# Redesigning a minibinder against a Frankia RelE family toxin

The target was a type II toxin-antitoxin system RelE family toxin from unclassified Frankia.

Target sequence: MKYTFRWRERAVRQLRAIPQPTALALLRALSLLGDDPRRPGSQVKKLAGHEDRYRLRVGDHRLLYEMDDGVLVVLAVGVGHRREVYCGM

Starting binder: EKDYEVSEEEMKAQFVAQLPEGEPVVLDDGKTVKITKKILKELRKSLKENKGKSFNDFVKLSFEIIEKYA

A model of the two together, with the target as the first chain:
């Protein structure tokens, strides 16, 4: 079952604001999840306190995404350094 | 501004636009590829030829193109 990936505009702006090698590594890691975005691994963790929100970790940076199985969408909602990315709510 | 969802076509275009010309990209196996004008030209052509392809599939294809130069 294949998910479509969408992005909040803020998450795109945040992606542009981090070092480009890190941004590319996040995007590559995200693309490899495409067949199973919930697949457990060292880089993926479900966030406590949120229904169906996950983070993808590369180095000191994170990509936050939400999943919607009703429409088969993964929505990127945040990108940033681990110390800052969770402050945007 | 508004917190919109960005279309898949715009995300694919922004992915290509973010590639760091002249900088190495480190691949998952540790190899590096320097992003050249030739690579960027191929990626822009691929963007036009793969309208309708999902963002994730386009990123996978883009790294396959980059890896040819490893």
């Amino acid at each position: 079952m294949k998910y479509t990936f969408r992005w909040r505009e803020r998450a795109v702006r945040q992606l542009r604001a981090i070092p480009q090698p890190t941004a590319l590594a996040l995007l590559r890691a995200l693309s490899l999840l495409g067949d199973d975005p919930r697949r457990p691994g060292s880089q993926v963790k479900k966030l406590a306190g949120h229904e169906d929100r996950y983070r993808l970790r590369v180095g000191d940076h994170r990509l936050l995404y939400e999943m919607d199985d009703g429409v088969l969408v993964v929505l990127a909602v945040g990108v940033g350094h681990r110390r800052e990315v969770y402050c945007g709510m | 501004e508004k917190d919109y969802e960005v279309s898949e076509e715009e995300m694919k275009a922004q992915f290509v636009a973010q590639l760091p010309e002249g900088e190495p990209v480190v691949l998952d196996d540790g190899k590096t590829v320097k992003i050249t004008k030739k690579i960027l030209k191929e990626l822009r052509k691929s963007l036009k030829e793969n309208k309708g392809k999902s963002f994730n599939d386009f990123v996978k294809l883009s790294f396959e193109i980059i890896e040819k130069y490893a």

Every structure and outcome here reflects a computed prediction of the interface, not a laboratory measurement.

## V25L+F63M

Binder V25 rested against target L24, and binder F63 against target R28. The V25L+F63M mutant was predicted to bind about as well as the starting design, which remained the incumbent. M63 still met target R28 and L25 only grazed the target, suggesting that an aromatic ring at 63 was dispensable.

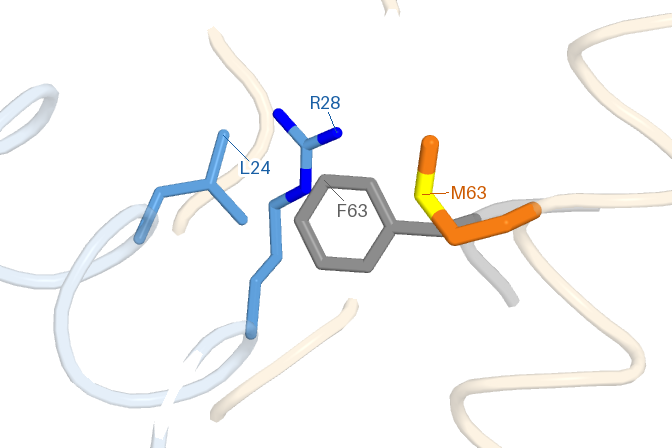
F63M beside target L24 and R28, with the old side chain gray, the new one orange and target residues blue. Each close-up shows one of several predicted models, with close polar atoms joined by dashes; some don't hold up in repeat predictions, and the text doesn't count them.

## D3W+Q18E+L19E+F55A

Binder D3 formed a salt bridge with target R8, Q18 a backbone hydrogen bond to target Q20, and L19 and F55 covered target L24, W7 and L27. In this variant, predicted recognition was far poorer than in the incumbent. No reliable pose emerged; losing two hydrophobic side chains was a plausible cause.

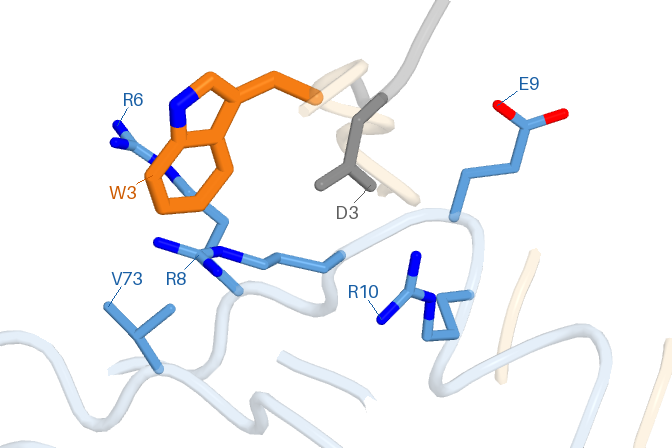
D3W with target R6, R8, E9 and R10.

## D3N+F15M

Binder D3 paired with target R8, while F15 lay on target L24 and L27. What D3N+F15M did to predicted binding was leave it about as it was, so the incumbent stayed. N3 touched target R8 without a salt bridge and M15 reached only target L27, so neither lost contact seemed essential.

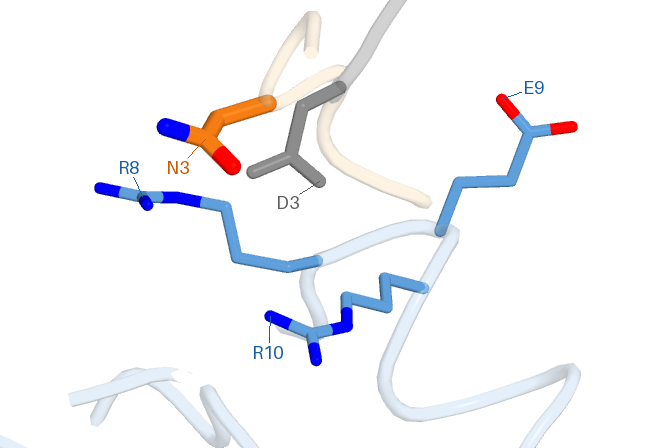
D3N with target R8, E9 and R10.

## V6L+Q18E

Binder V6 shared a backbone hydrogen bond with target W7 and nestled among target W7, E9 and V12; Q18 bonded to target Q20. The mutant was expected to bind less avidly than the incumbent. Its placement was uncertain, leaving leucine's shape and the added charge both possible causes.

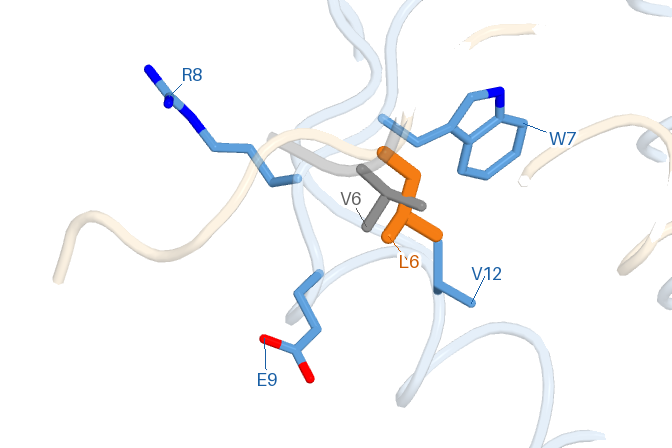
V6L with target W7, E9 and V12.

## D3E+M11Y

Binder D3 paired with target R8, and M11 sat against target W7 and V12. In this variant, modelled recognition was far poorer than in the incumbent. It had no dependable pose, though a rigid tyrosine may have crowded a space that suited flexible methionine.

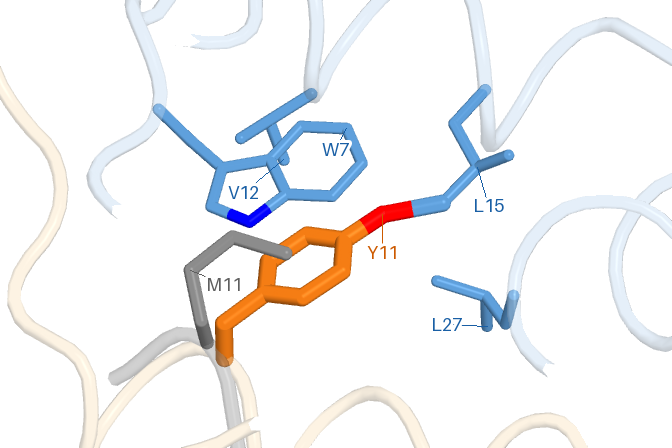
M11Y with target W7, V12, L15 and L27.

## P20E

P20, in a binder loop, touched target Q20 and L24. The predicted effect of P20E was to strengthen binding, and this variant became the incumbent. E20 only brushed target Q20, so the contacts did not explain the gain.

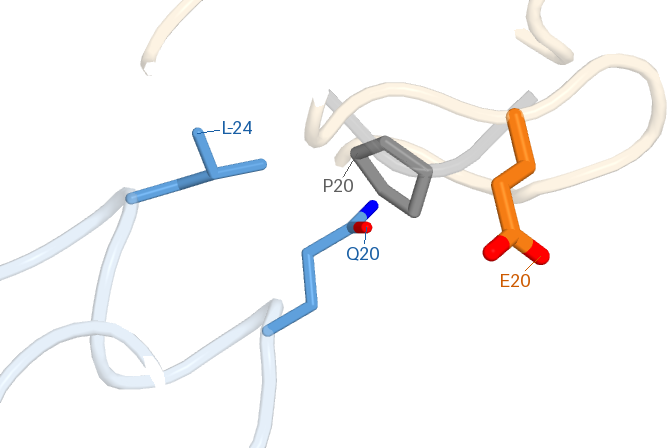
P20E with target Q20 and L24.

## E8M+K60A

E8, in the binder's first helix, grazed target T4 and F5; K60, in its third, touched target S31. The mutant was expected to bind less avidly than the incumbent. It could not be placed reliably, but one or both charged residues apparently mattered more than their modest contacts implied.

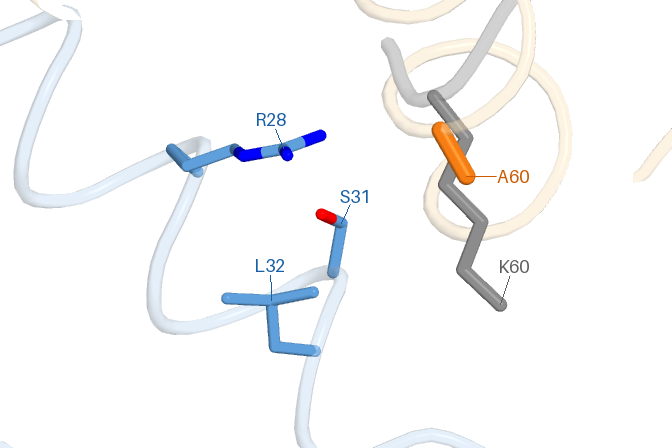
K60A with target R28, S31 and L32.

## L19Y+N56Q

Binder L19 lay on target L24, and N56 against target F5 and S31. In this variant, predicted recognition was far poorer than in the incumbent. No trustworthy pose resulted. Tyrosine may have been too bulky at 19, although the changes were not separated.

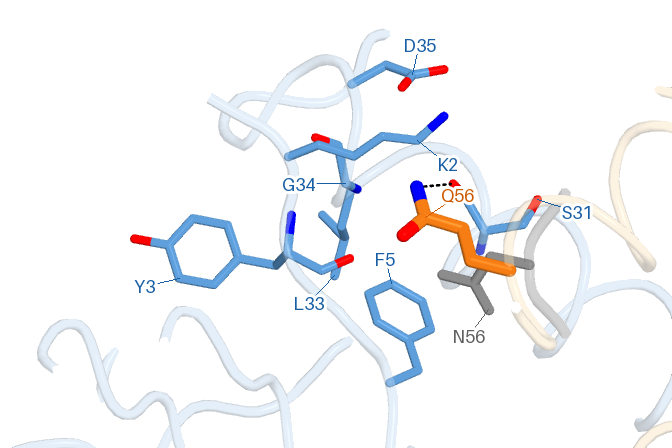
N56Q with target F5, S31 and G34.

## V6I+Q14A+V25F+D28S

Binder V6 and Q14 hydrogen-bonded to target W7 and R16 respectively, V25 grazed target L24, and D28 paired with target R28. Together the changes weakened predicted binding relative to the incumbent. I6 kept the backbone bond, but A14, F25 and S28 scarcely reached the target. Releasing both target arginines was the likely cost.

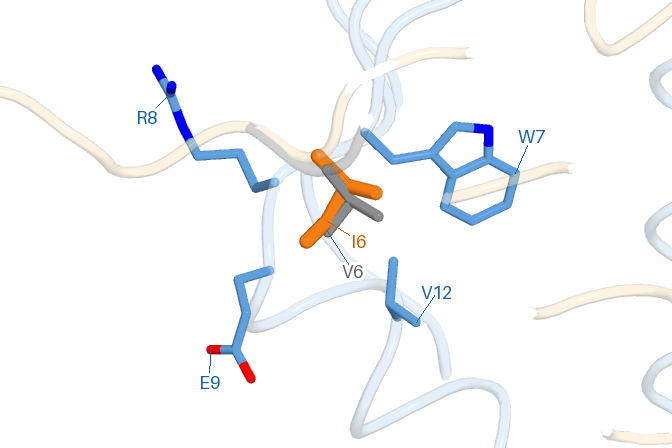
V6I with target W7, E9 and V12.

## E5A+F55D

Binder E5 formed salt bridges with target R6 and R8, while F55 covered target W7 and L27. The mutant was predicted to bind less avidly than the incumbent. A5 merely touched target R6, D55 made little contact, and binder Y4 lost its backbone bond to target E9. Both charge pairing and hydrophobic burial probably suffered.

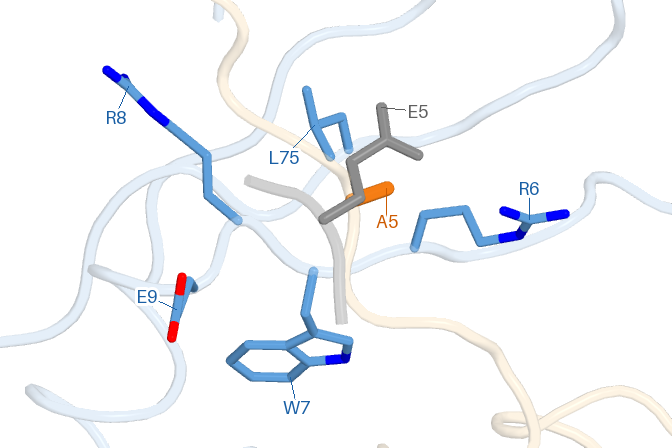
E5A with target R6, R8 and L75.

## D3Q+F15K+E23L+V59Y

Binder D3 engaged target R8 and R10, E23 touched target Q20, and F15 and V59 together covered target L24, L27 and S31. In this variant, computed recognition was far poorer than in the incumbent. Its pose was unresolved; lysine facing leucines, or crowding at 59, could have been responsible.

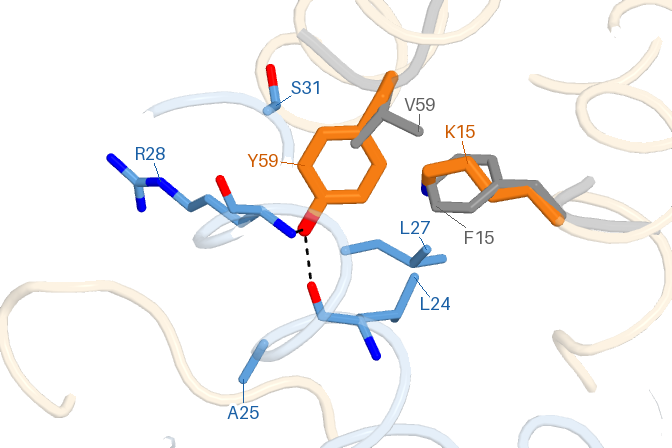
V59Y and F15K with target L24, L27, R28 and S31.

## F55L

F55, in the binder's third helix, spanned target W7 and L27. What F55L did to predicted binding was weaken it, and the incumbent stayed. L55 retained target W7 but no longer reached target L27. This isolated change suggested that hydrophobicity alone was insufficient without phenylalanine's reach.

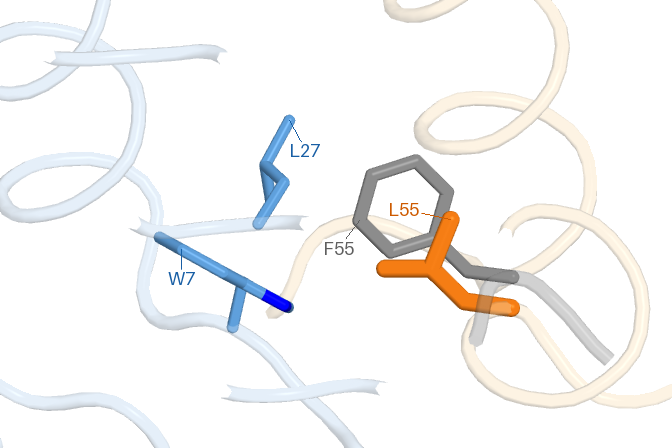
F55L with target W7 and L27.

## V6F+D28E

Binder V6 bonded to target W7 and touched target E9 and V12; D28 paired with target R28. The mutant was expected to bind much like the incumbent, which was kept. F6 preserved valine's contacts, while E28 met target R28 without a salt bridge. New packing by binder E8 and Q14 may have offset that loss.

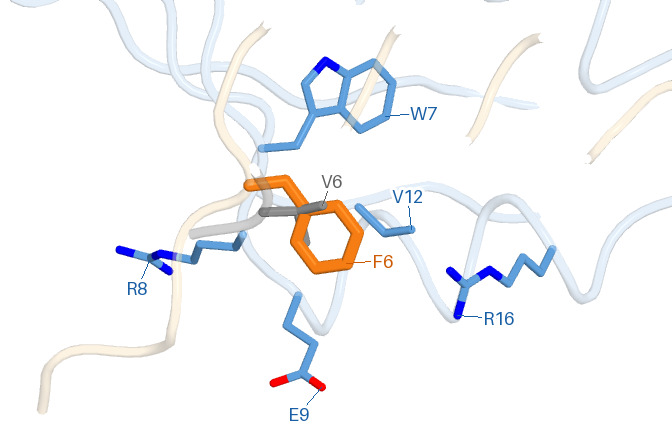
V6F with target W7, E9, V12 and R16.

## V6Y+F63Y

Binder V6 adjoined target W7, E9 and V12, and F63 leaned on target R28. In this variant, predicted recognition improved over the incumbent, and both changes were carried forward. The tyrosines kept those contacts. Binder E8 gained packing on target T4 and F5 and a hydrogen bond to the latter's backbone, while binder M11, F55 and V59 lost some packing. A small repositioning may have helped, but neither tyrosine could be credited alone.

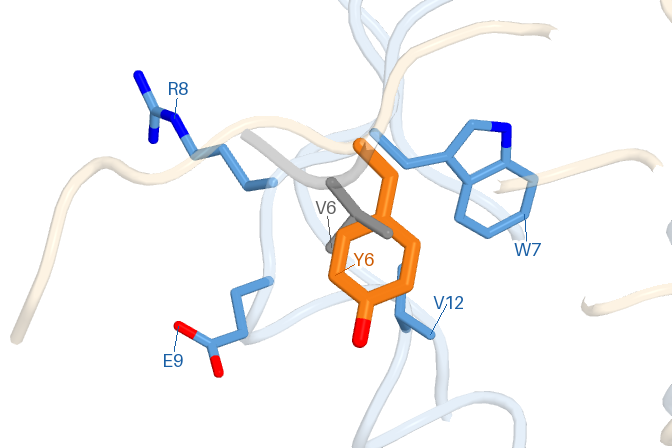
V6Y with target W7, E9 and V12.

## Y6D+D28S+V59Q+Y63V

Binder Y6 lay against target E9 and V12, while D28, V59 and Y63 converged on target R28. These changes greatly weakened predicted binding relative to the incumbent. No convincing pose remained. Aspartate might have repelled target E9, while the other changes probably dismantled the support around target R28.

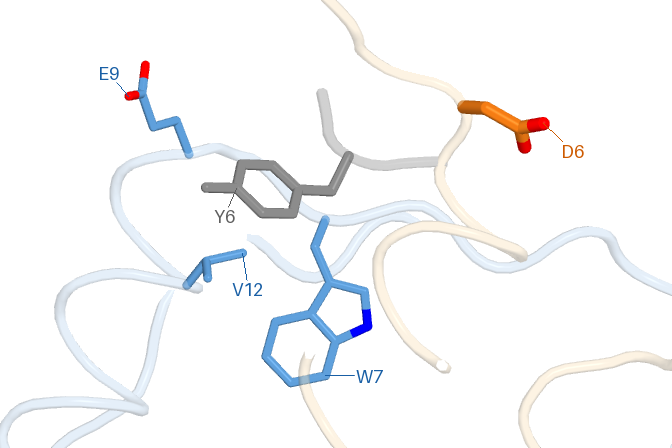
Y6D, overlaid on the earlier design's pose, with target W7, E9 and V12.

## E5D

In the incumbent, loop residue E5 touched target L75. The E5D mutant was expected to bind about equally well and was not adopted. D5 kept that contact, adding a backbone hydrogen bond to target R6 and a salt bridge with target R8. Either acid seemed to suit this basic patch, and the extra contacts brought no clear benefit.

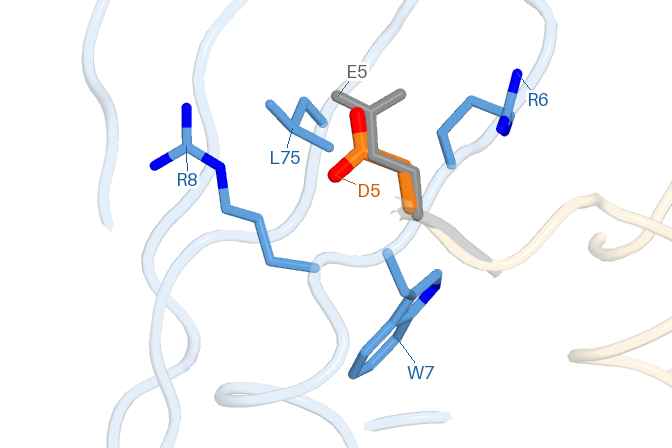
E5D with target R6, R8 and L75.

## Q14E+N56Q

Binder Q14 touched target V12 and hydrogen-bonded to target R16; N56 rested on target F5 and S31. In this variant, modelled recognition improved, making it the new incumbent. E14 formed a salt bridge with target R16, and the longer Q56 hydrogen-bonded to the backbone of target S31 and G34. Either could have helped, and the result pointed toward L19Y as the earlier problem in L19Y+N56Q.

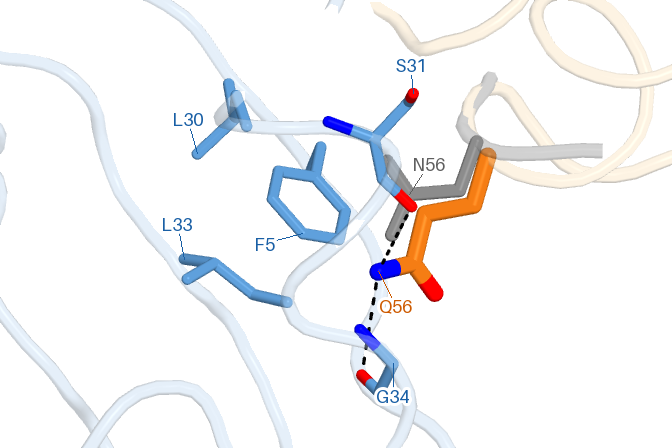
N56Q with target F5, L30, S31 and G34.

## D3E+E23Q+I39M+I65V

Binder E23 touched target Q20 and P21, whereas D3, I39 and I65 had no steady target contact in the incumbent. The combination strengthened predicted binding, and all its changes were kept. E3 lay against target R8 and hydrogen-bonded to the backbone of target R10. Q23 only skimmed the target, and M39 and V65 made no steady contact. Glutamate's longer reach was a plausible but unisolated cause.

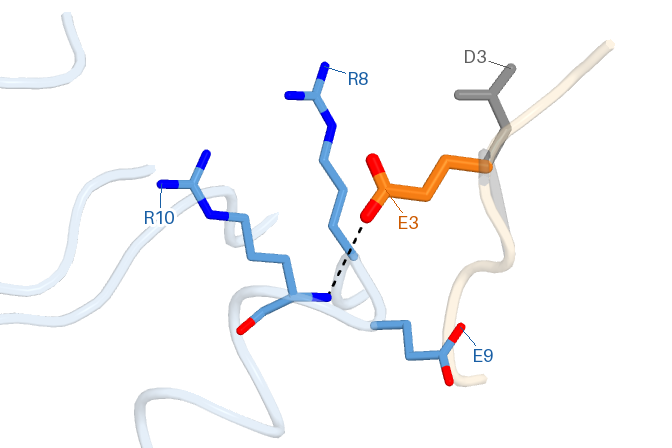
D3E with target R8, E9 and R10.

## Y6F+E14K+L19M+D57Q

Binder Y6 bonded to target W7, L19 touched target L24, and E14 and D57 paired with target R16 and K2 respectively. The mutant was predicted to bind far less avidly than the incumbent. M19 kept its contact, but F6 lost the backbone bond, Q57 disengaged, and K14 placed positive charge beside target R16. Repulsion and lost salt bridges were the likeliest causes, since F6 had been tolerated earlier.

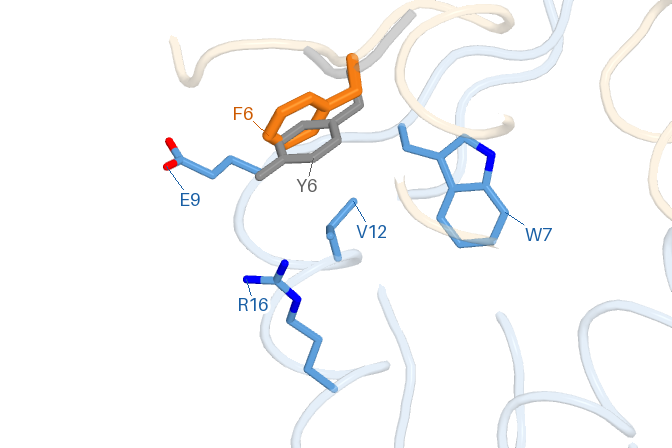
Y6F with target W7, E9, V12 and R16.

## The final design and what the target wants

The best design was the incumbent established by D3E+E23Q+I39M+I65V, which also carried P20E, V6Y+F63Y and Q14E+N56Q. It was predicted to bind far better than the starting design, with a confidently modelled interface.

Final binder: EKEYEYSEEEMKAEFVAQLEEGQPVVLDDGKTVKITKKMLKELRKSLKENKGKSFQDFVKLSYEVIEKYA

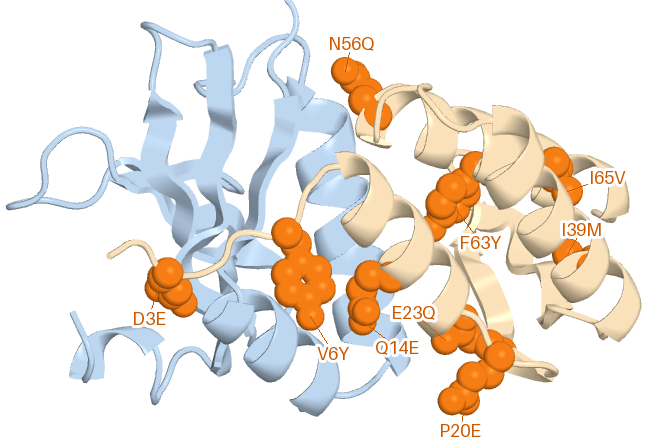
The final complex, with the target pale blue, the binder pale orange and side chains that differ from the start as orange spheres.

The predictions favored a binder whose residues 4 and 6 paired backbone to backbone with target E9 and W7, with room for an aromatic side chain at 6. Binder M11, F15, L19 and F55 covered the hydrophobic surface of target F5, W7, L24 and L27. The evidence was clearest for phenylalanine at 55, where even leucine fell short.

Around that patch, the favored design set acids against the target's basic residues: binder E3, E5, E14, D28 and D57 faced target R8, R6, R16, R28 and K2 respectively. Binder E8 and Q56 offered hydrogen bonds to the target backbone, V59 and Y63 flanked target R28, and glutamate was preferred to proline at 20.

The predictions argued against charges at binder positions 6, 15, 19 and 55, tyrosine at 11, 19 and 59, and a positive side chain facing target R16. These warnings came from combined changes, so each remained an inference.